# Mutating a helical minibinder against a SecDF P1 head subdomain protein

The target is a SecDF P1 head subdomain domain-containing protein from Sphingomonadales, and the binder is an 85-residue helical minibinder.

Target sequence: MMIRRALPFLLLLVSTPAHAGASHLLVAGENFVQADILDARAQPELDGTSSIRITFNEAAAKRIAIVTEGLVGKPAHVALDEQPVADPIVREPIRDGVLQLSGAWLLPDAEALAKKISGKDPLPDSLEE

Starting binder: SEEEQIRKVRRKLIIEKLQKLGEPAVLAAKEKGDKELRDELIKAMADVVKAIDDKKKFKEAKKNFKKVMKEVKEKYGDEVEKYMQ

In silico complex, binder last:
């Protein structure tokens, strides 16, 4: 009797990171969850790159003001799910709850990152309708 | 409340976009000496801001703003482009 060994069927598992579960944003070691964030959006820049604008809710805005007050002249290290995103130099404390990140992102990449940061689409601001 | 915070953020974003779109055209009409069209555009922009929280009035104000913007671009489009960012 011949024993046939079954050839292992090598499935190429393409593990795409599921956009499941809430992301968290670290800004200078302070943790912000998606519920802390009212809006995140990509903004195209004249140089063909995009920036990201993050608007915190009132409670989180107080926390980011405290954190950035001690960092004037220093980088505020920003990471999303422990992946470095940006290291903006704090020119003045963030007191209006708006964090703007400059990077070398293309617009679609900035849009995807902004959506991951807030967990939702940007607030509608269209003048076309 | 969170609803009020969202309203304020949306309002701020709309005002910023309105300024970005409208200010080059205001400057163009001003530099061309067309005071009447300049003032009409400034009023159209102010009317949009006043109407942000009233769905019906906002739709009407946006329509008028687009109309006045079209008039400025038809008359002074080359000048408008000088002030765009």
């Amino acid at each position: 009797m011949m024993i046939r060994r079954a050839l292992p069927f090598l499935l190429l598992l393409v593990s795409t990171p599921a956009h499941a579960g809430a992301s968290h944003l670290l800004v200078a070691g302070e943790n912000f969850v998606q519920a802390d964030i009212l809006d995140a959006r990509a903004q195209p820049e004249l140089d063909g790159t995009s920036s990201i604008r993050i608007t915190f809710n009132e409670a989180a805005a107080k926390r980011i003001a405290i954190v950035t007050e001690g960092l004037v002249g220093k980088p505020a290290h920003v990471a999303l799910d422990e992946q470095p995103v940006a290291d903006p130099i704090v020119r003045e404390p963030i007191r209006d709850g708006v964090l703007q990140l400059s990077g070398a992102w293309l617009l679609p990449d900035a849009e995807a990152l902004a959506k991951k940061i807030s967990g939702k689409d940007p607030l509608p601001d269209s003048l076309e309708e | 409340s969170e609803e009020e915070q969202i309203r304020k953020v949306r309002r701020k974003l709309i005002i910023e976009k309105l300024q970005k779109l409208g200010e080059p055209a205001v400057l163009a009409a001003k530099e061309k000496g067309d005071k009447e069209l300049r003032d009409e555009l400034i009023k159209a922009m102010a009317d949009v801001v006043k109407a942000i929280d009233d769905k019906k009035k906002f739709k009407e104000a946006k329509k008028n703003f687009k109309k006045v913007m079209k008039e400025v671009k038809e008359k002074y489009g080359d000048e408008v482009e000088k002030y765009m960012q």

The binder's first helix lies across target strand residues Arg41, Arg53 and Thr55 and reaches Glu58 in a neighboring helix. It also follows the target's acidic tail, Leu123 to Glu129, whose end meets the binder's third helix.

Nothing here comes from an assay: the structures and all effects on binding are computed predictions. Each mutant is compared with the working design, the best sequence up to that point.

## 1. Glutamine 5 to methionine

Problem: Binder Gln5, early in helix 1, rests against target Glu58 and hydrogen bonds to its backbone. What happens with methionine here?

Solution: Predicted binding is much weaker, and the mutant has no reliable bound pose. Methionine is similar in length but lacks the amide, so the lost hydrogen bond is a likely cause. Gln5 stays.

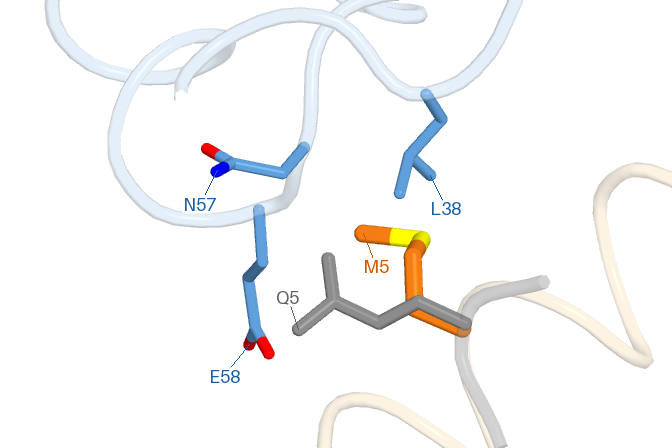
Glutamine 5 to methionine, with the old side chain in gray, the new one in orange and target Leu38, Asn57 and Glu58 in blue. These views use one predicted model apiece and draw its polar contacts as dashes; the text counts only contacts that most of the models share.

## 2. Lysine 17 to arginine

Problem: Binder Lys17, in helix 1, forms a salt bridge with target Asp125 and touches Leu127. How does arginine compare?

Solution: The mutation is predicted to be strongly deleterious and is dropped. The binder can no longer be placed with confidence. Since the charge is preserved, arginine's broader tip may simply fit poorly against the tail.

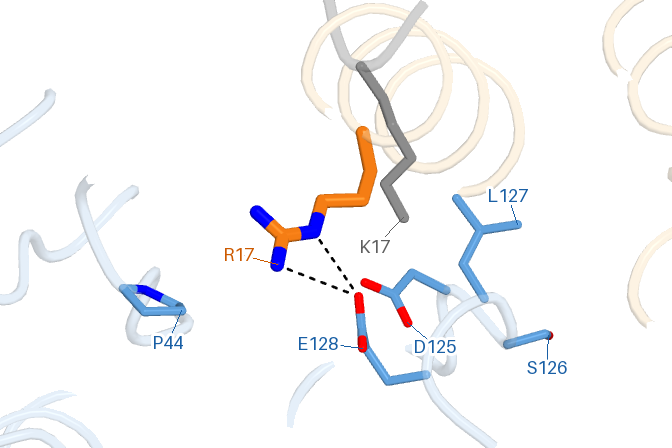
Lysine 17 to arginine, beside target Asp125, Ser126, Leu127 and Glu128.

## 3. Isoleucine 6 to glutamate

Problem: Binder Ile6, in helix 1, makes a hydrophobic contact with target Leu123. What does an acidic side chain do here?

Solution: Predicted binding is improved, and Glu6 joins the working design. It keeps the Leu123 contact and adds a salt bridge to target Lys120, while binder Gln5 and Arg10 gain packing against target Leu38 and Pro124, respectively. The gain could come from the charge or from a better seated helix.

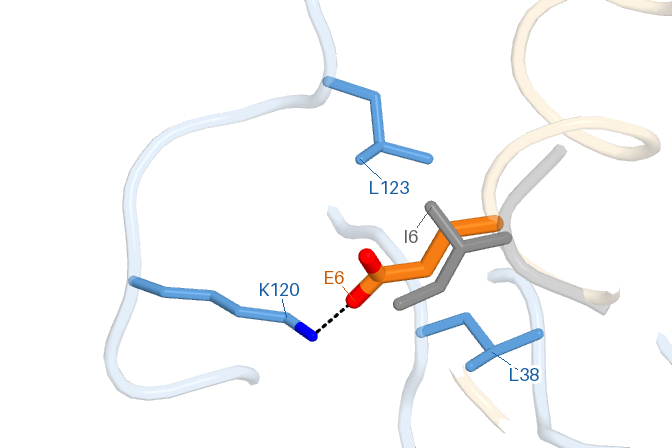
Isoleucine 6 to glutamate, with target Leu38, Lys120 and Leu123.

## 4. Leucine 21 to arginine

Problem: Farther along helix 1, binder Leu21 only grazes target Leu127. What is the effect of a longer, positive side chain?

Solution: This mutation is predicted to be beneficial and is carried forward. Arg21 forms a salt bridge with target Glu128, which probably helps secure the acidic tail.

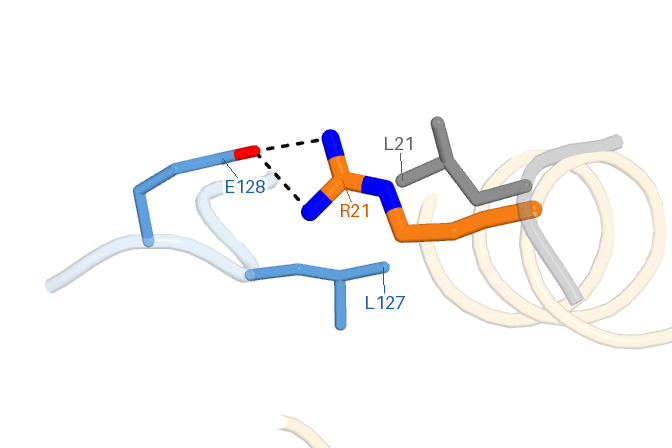
Leucine 21 to arginine, near target Leu127 and Glu128.

## 5. Glutamate 6 to lysine

Problem: Binder Glu6 pairs with target Lys120 and lies against Leu123. What if its charge is reversed?

Solution: Predicted binding is essentially unchanged, so Glu6 remains. Lys6 still touches Leu123, but target Lys120 loses its salt bridges to both this position and binder Glu2. Those pairs apparently contribute little.

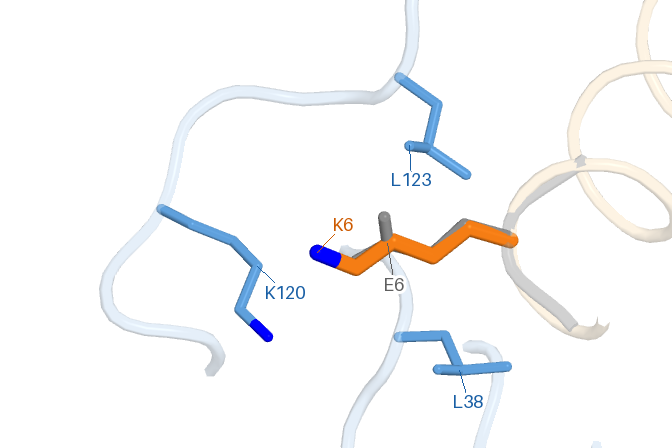
Glutamate 6 to lysine, with target Leu38, Lys120 and Leu123.

## 6. Arginine 21 to tyrosine

Problem: Binder Arg21 makes a salt bridge with target Glu128. How does an aromatic ring fare in its place?

Solution: Predicted binding is reduced, and Arg21 is kept. Tyrosine finds no lasting partner on the target. Binder Leu13 gains a contact with target Asp125, but that seems too little to offset the missing charge pair.

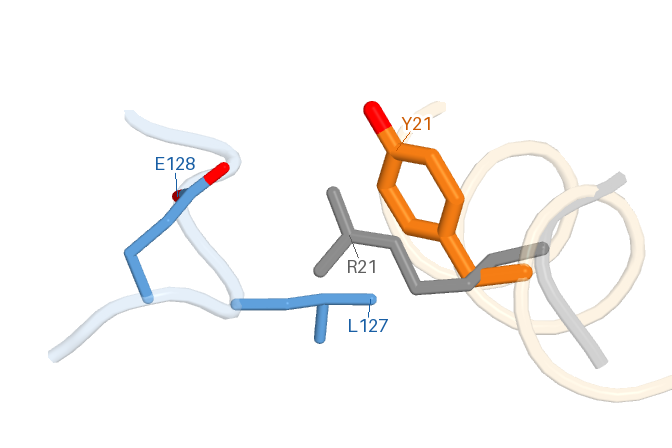
Arginine 21 to tyrosine, near target Leu127 and Glu128.

## 7. Isoleucine 14 to asparagine

Problem: Binder Ile14, midway along helix 1, sits against target Asp125. What does polar asparagine do beside this charged residue?

Solution: Predicted binding is sharply reduced, with no dependable pose, so Ile14 stays. Its nonpolar bulk may support the tail or the binder's own helices, even though its target neighbor is charged.

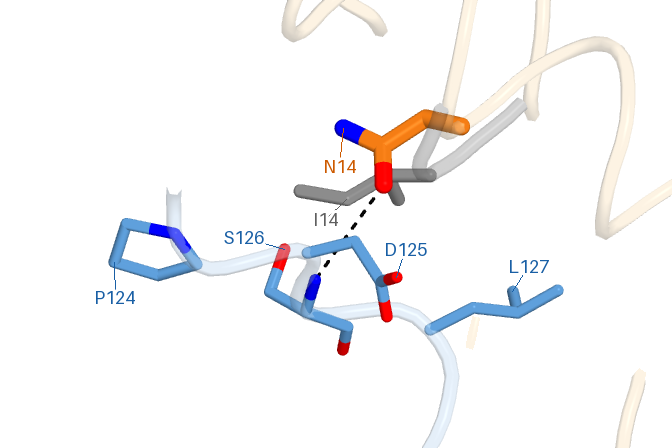
Isoleucine 14 to asparagine, alongside target Pro124, Asp125, Ser126 and Leu127.

## 8. Glutamate 6 to glutamine

Problem: Binder Glu6 contacts target Lys120 and Leu123. What happens when glutamine keeps its shape but removes its charge?

Solution: The change is predicted to be neutral and is not adopted. Gln6 retains the Leu123 contact without the salt bridge. Glutamate, lysine and glutamine perform alike, which suggests that their advantage over isoleucine lies in a long, flexible side chain with a polar end.

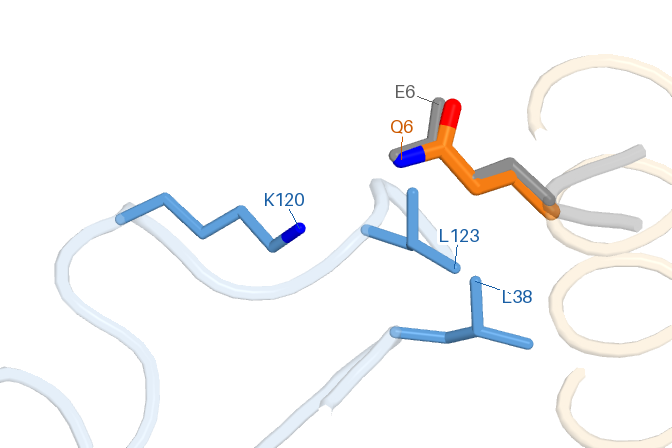
Glutamate 6 to glutamine, with target Leu38, Lys120 and Leu123.

## 9. Arginine 21 to histidine

Problem: Binder Arg21 reaches across to target Glu128. How does histidine behave at this position?

Solution: Predicted binding is weaker, and the working design keeps Arg21. Histidine, shorter and mostly uncharged at neutral pH, makes no consistent target contact. Leucine and tyrosine also trail arginine, so reach and positive charge probably matter here.

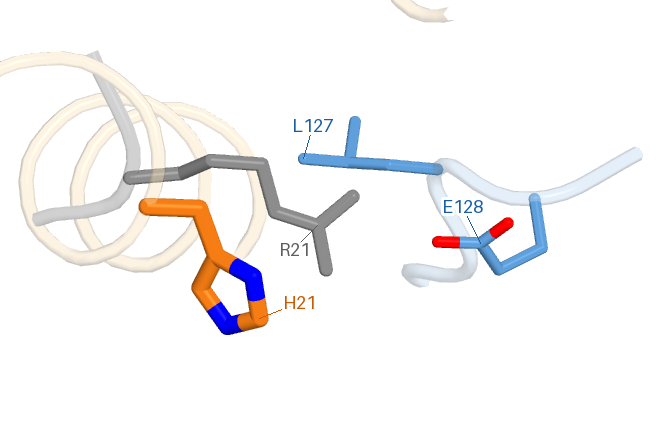
Arginine 21 to histidine, near target Leu127 and Glu128.

## 10. Lysine 62 to tyrosine

Problem: From helix 3, binder Lys62 hydrogen bonds to the backbone of target Ser126 and leans on Leu127. What does tyrosine change?

Solution: The mutation is predicted to be deleterious, so Lys62 remains. Tyr62 touches target Leu127 and Glu128 and hydrogen bonds to the latter, but the Ser126 bond disappears. Leu127 also gains contact with binder Phe58 while losing binder Leu18. The ring may push the tail into a less favorable position.

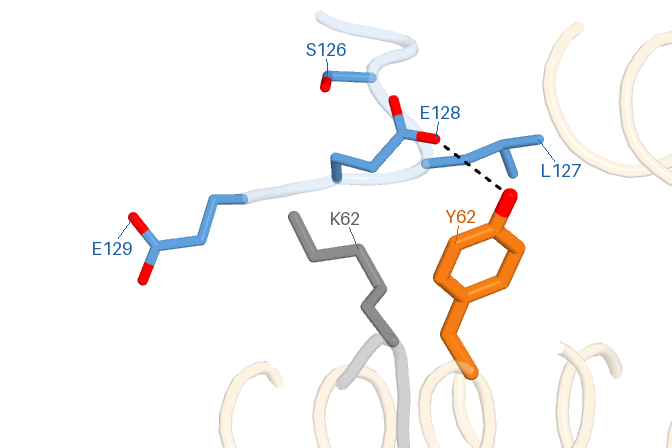
Lysine 62 to tyrosine, beside target Ser126, Leu127, Glu128 and Glu129.

## 11. Glutamine 5 to valine

Problem: Binder Gln5 now touches target Leu38 as well as Glu58, whose backbone it still hydrogen bonds. How does a small hydrophobic residue compare?

Solution: Predicted binding is far weaker, no trustworthy pose emerges, and Gln5 is retained. Valine and methionine differ in shape but both lack the amide, again pointing to the backbone hydrogen bond.

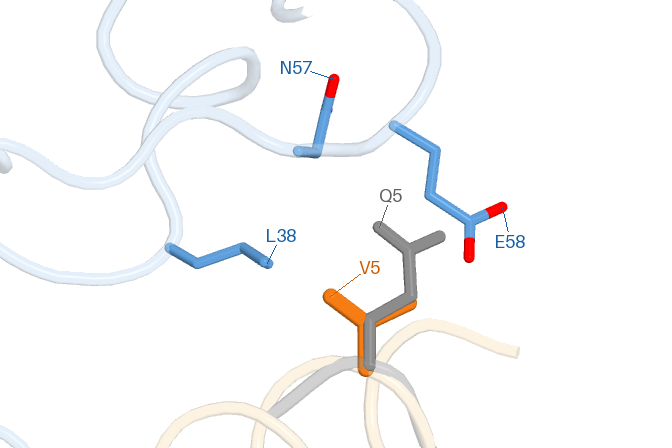
Glutamine 5 to valine, overlaid on the working design's pose with target Leu38, Asn57 and Glu58.

## 12. Arginine 10 to glycine

Problem: Binder Arg10, in helix 1, lies against target Pro124 and hydrogen bonds to its backbone. What follows from removing the side chain?

Solution: Glycine is predicted to be highly deleterious, leaving the binder's placement uncertain, so Arg10 stays. Glycine cannot make those side-chain contacts and also tends to destabilize helices. Either effect could be responsible.

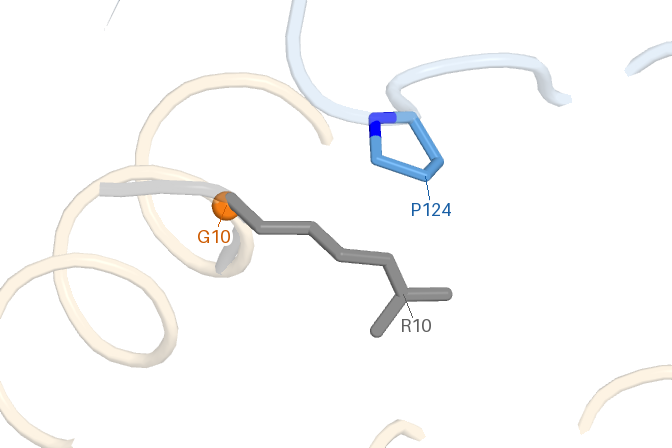
Arginine 10 to glycine, next to target Pro124.

## 13. Isoleucine 14 to tyrosine

Problem: Binder Ile14 nestles against target Asp125. What happens with a larger, aromatic side chain?

Solution: Predicted binding is greatly reduced, and the mutant is set aside with no reliable pose to inspect. Tyrosine may be too large where asparagine is too polar, implying a snug space for a compact hydrophobic residue.

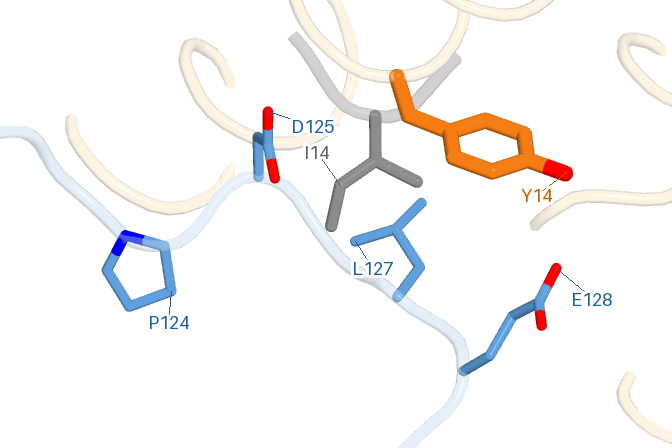
Isoleucine 14 to tyrosine, alongside target Pro124, Asp125, Leu127 and Glu128.

## 14. Glutamate 2 to arginine

Problem: At the start of helix 1, binder Glu2 forms a salt bridge with target Lys120. What does the opposite charge do here?

Solution: Predicted binding is stronger, and Arg2 enters the working design. It hydrogen bonds to the backbones of target Ala35 and Ile37 and rests on Leu38. Neither it nor binder Glu6 now pairs with Lys120. The new contacts likely anchor the end of the helix better than those salt bridges do.

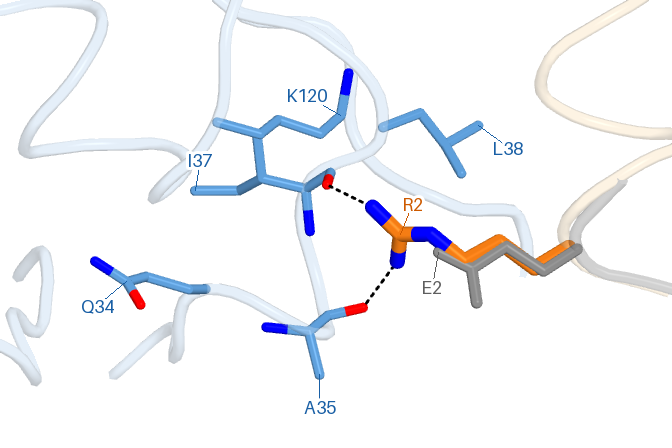
Glutamate 2 to arginine, with target Gln34, Ala35, Ile37, Leu38 and Lys120.

## 15. Valine 48 to alanine

Problem: Binder Val48, in helix 2, just brushes target Leu127. What is the effect of trimming it?

Solution: Alanine is predicted to be neutral, and Val48 stays. Ala48 has no persistent target contact, consistent with a position at the edge of the interface. Elsewhere, binder Lys12 gains a salt bridge to target Asp96, without an evident net benefit.

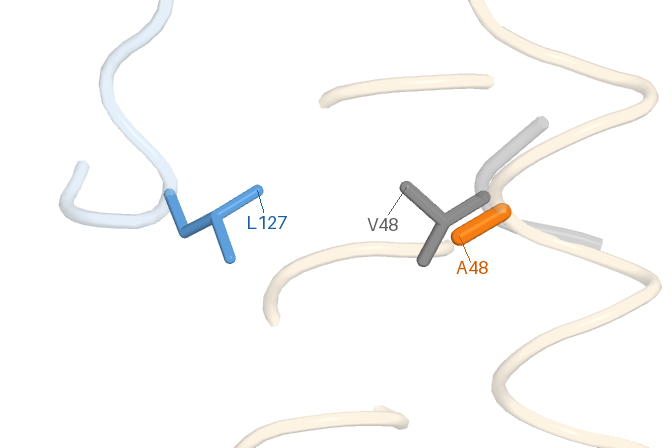
Valine 48 to alanine, with target Leu127.

## 16. Lysine 59 to arginine

Problem: Binder Lys59, in helix 3, makes glancing contact with Glu129, the target's last residue. How does arginine fare?

Solution: Predicted binding is about the same, so Lys59 is kept. Arginine also only skims Glu129, perhaps because the chain end is too mobile to form a steady pair.

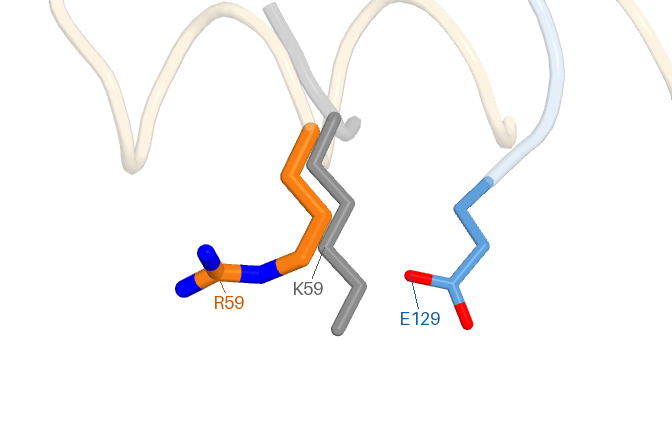
Lysine 59 to arginine, near target Glu129.

## 17. Glutamate 6 to aspartate

Problem: Binder Glu6 now sits against target Leu38 and Leu123. What happens with the same charge on a side chain one carbon shorter?

Solution: Predicted binding is much weaker, with no convincing pose, and Glu6 remains. Aspartate may be too short to cover the leucines, bringing its charge close to them instead. It also favors helices less than the other residues tried here.

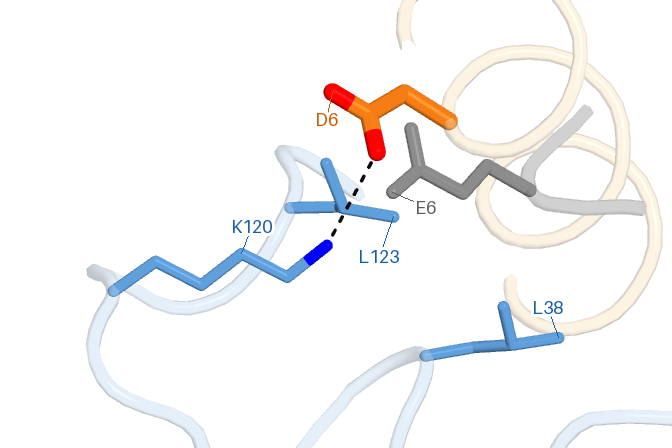
Glutamate 6 to aspartate, with target Leu38, Lys120 and Leu123.

## 18. Glutamate 16 to aspartate

Problem: Binder Glu16, in helix 1, forms a salt bridge with Arg53 on a target strand. What does the same shortening do here?

Solution: The mutation is predicted to be deleterious and is not kept. Asp16 still pairs with Arg53, so the contacts do not explain the loss. Poorer bridge geometry or a less stable helix could contribute.

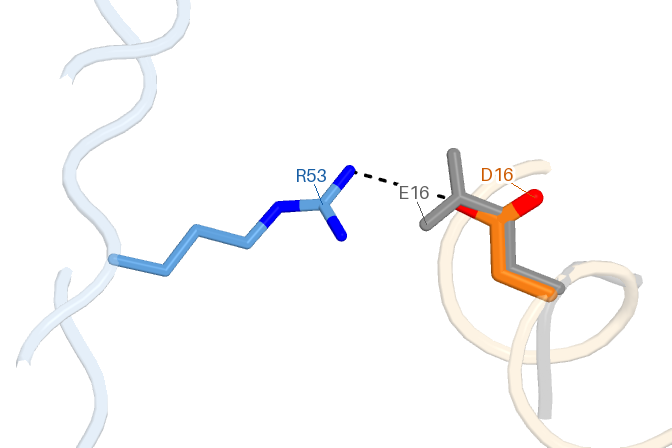
Glutamate 16 to aspartate, facing target Arg53.

## The final design

The best design carries three mutations: glutamate 2 to arginine, isoleucine 6 to glutamate and leucine 21 to arginine. Its predicted binding is much stronger than that of the starting binder, and its interface is modelled with confidence.

Final binder: SREEQERKVRRKLIIEKLQKRGEPAVLAAKEKGDKELRDELIKAMADVVKAIDDKKKFKEAKKNFKKVMKEVKEKYGDEVEKYMQ

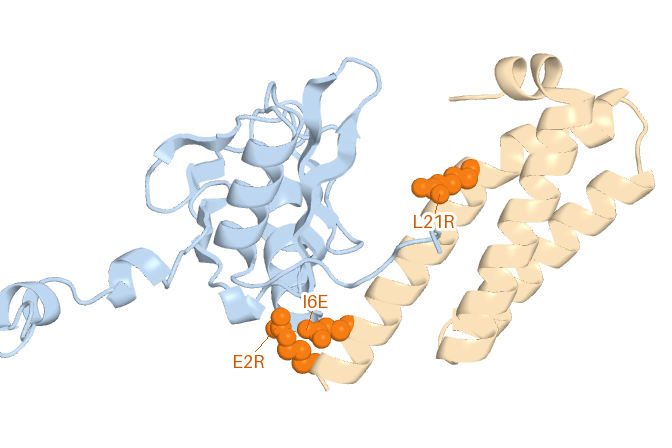
The final complex, with the target in pale blue, the binder in pale orange and the side chains that differ from the start as orange spheres.

## What this target wants from a binder

The predictions favor a helix whose side chains hydrogen bond to the target's backbone. Binder Arg2 reaches target Ala35 and Ile37, Gln5 reaches Glu58, and Arg10 reaches Pro124. Between these anchors, binder position 6 lies on target Leu38 and Leu123 and does best with a long, flexible polar residue, whatever its charge. Binder Val9 and Leu13 add packing against the strands, though no mutant tests them.

Along the acidic tail, the predictions favor specific positive residues on the binder: lysine at 17 for target Asp125, arginine at 21 for Glu128, and lysine at 62 for the tail's backbone. They also favor compact, hydrophobic isoleucine at binder position 14, and glutamate at 16 opposite target Arg53. Small changes at peripheral binder positions 48 and 59 make little predicted difference.

The binder changes to avoid, according to the predictions, are nonpolar residues at 5, glycine at 10, polar or oversized residues at 14, and aromatic rings at 21 or 62. Keeping the charge is no guarantee either: arginine at 17 and aspartate at 6 or 16 all reduce predicted binding, so side-chain length and shape deserve as much attention as charge.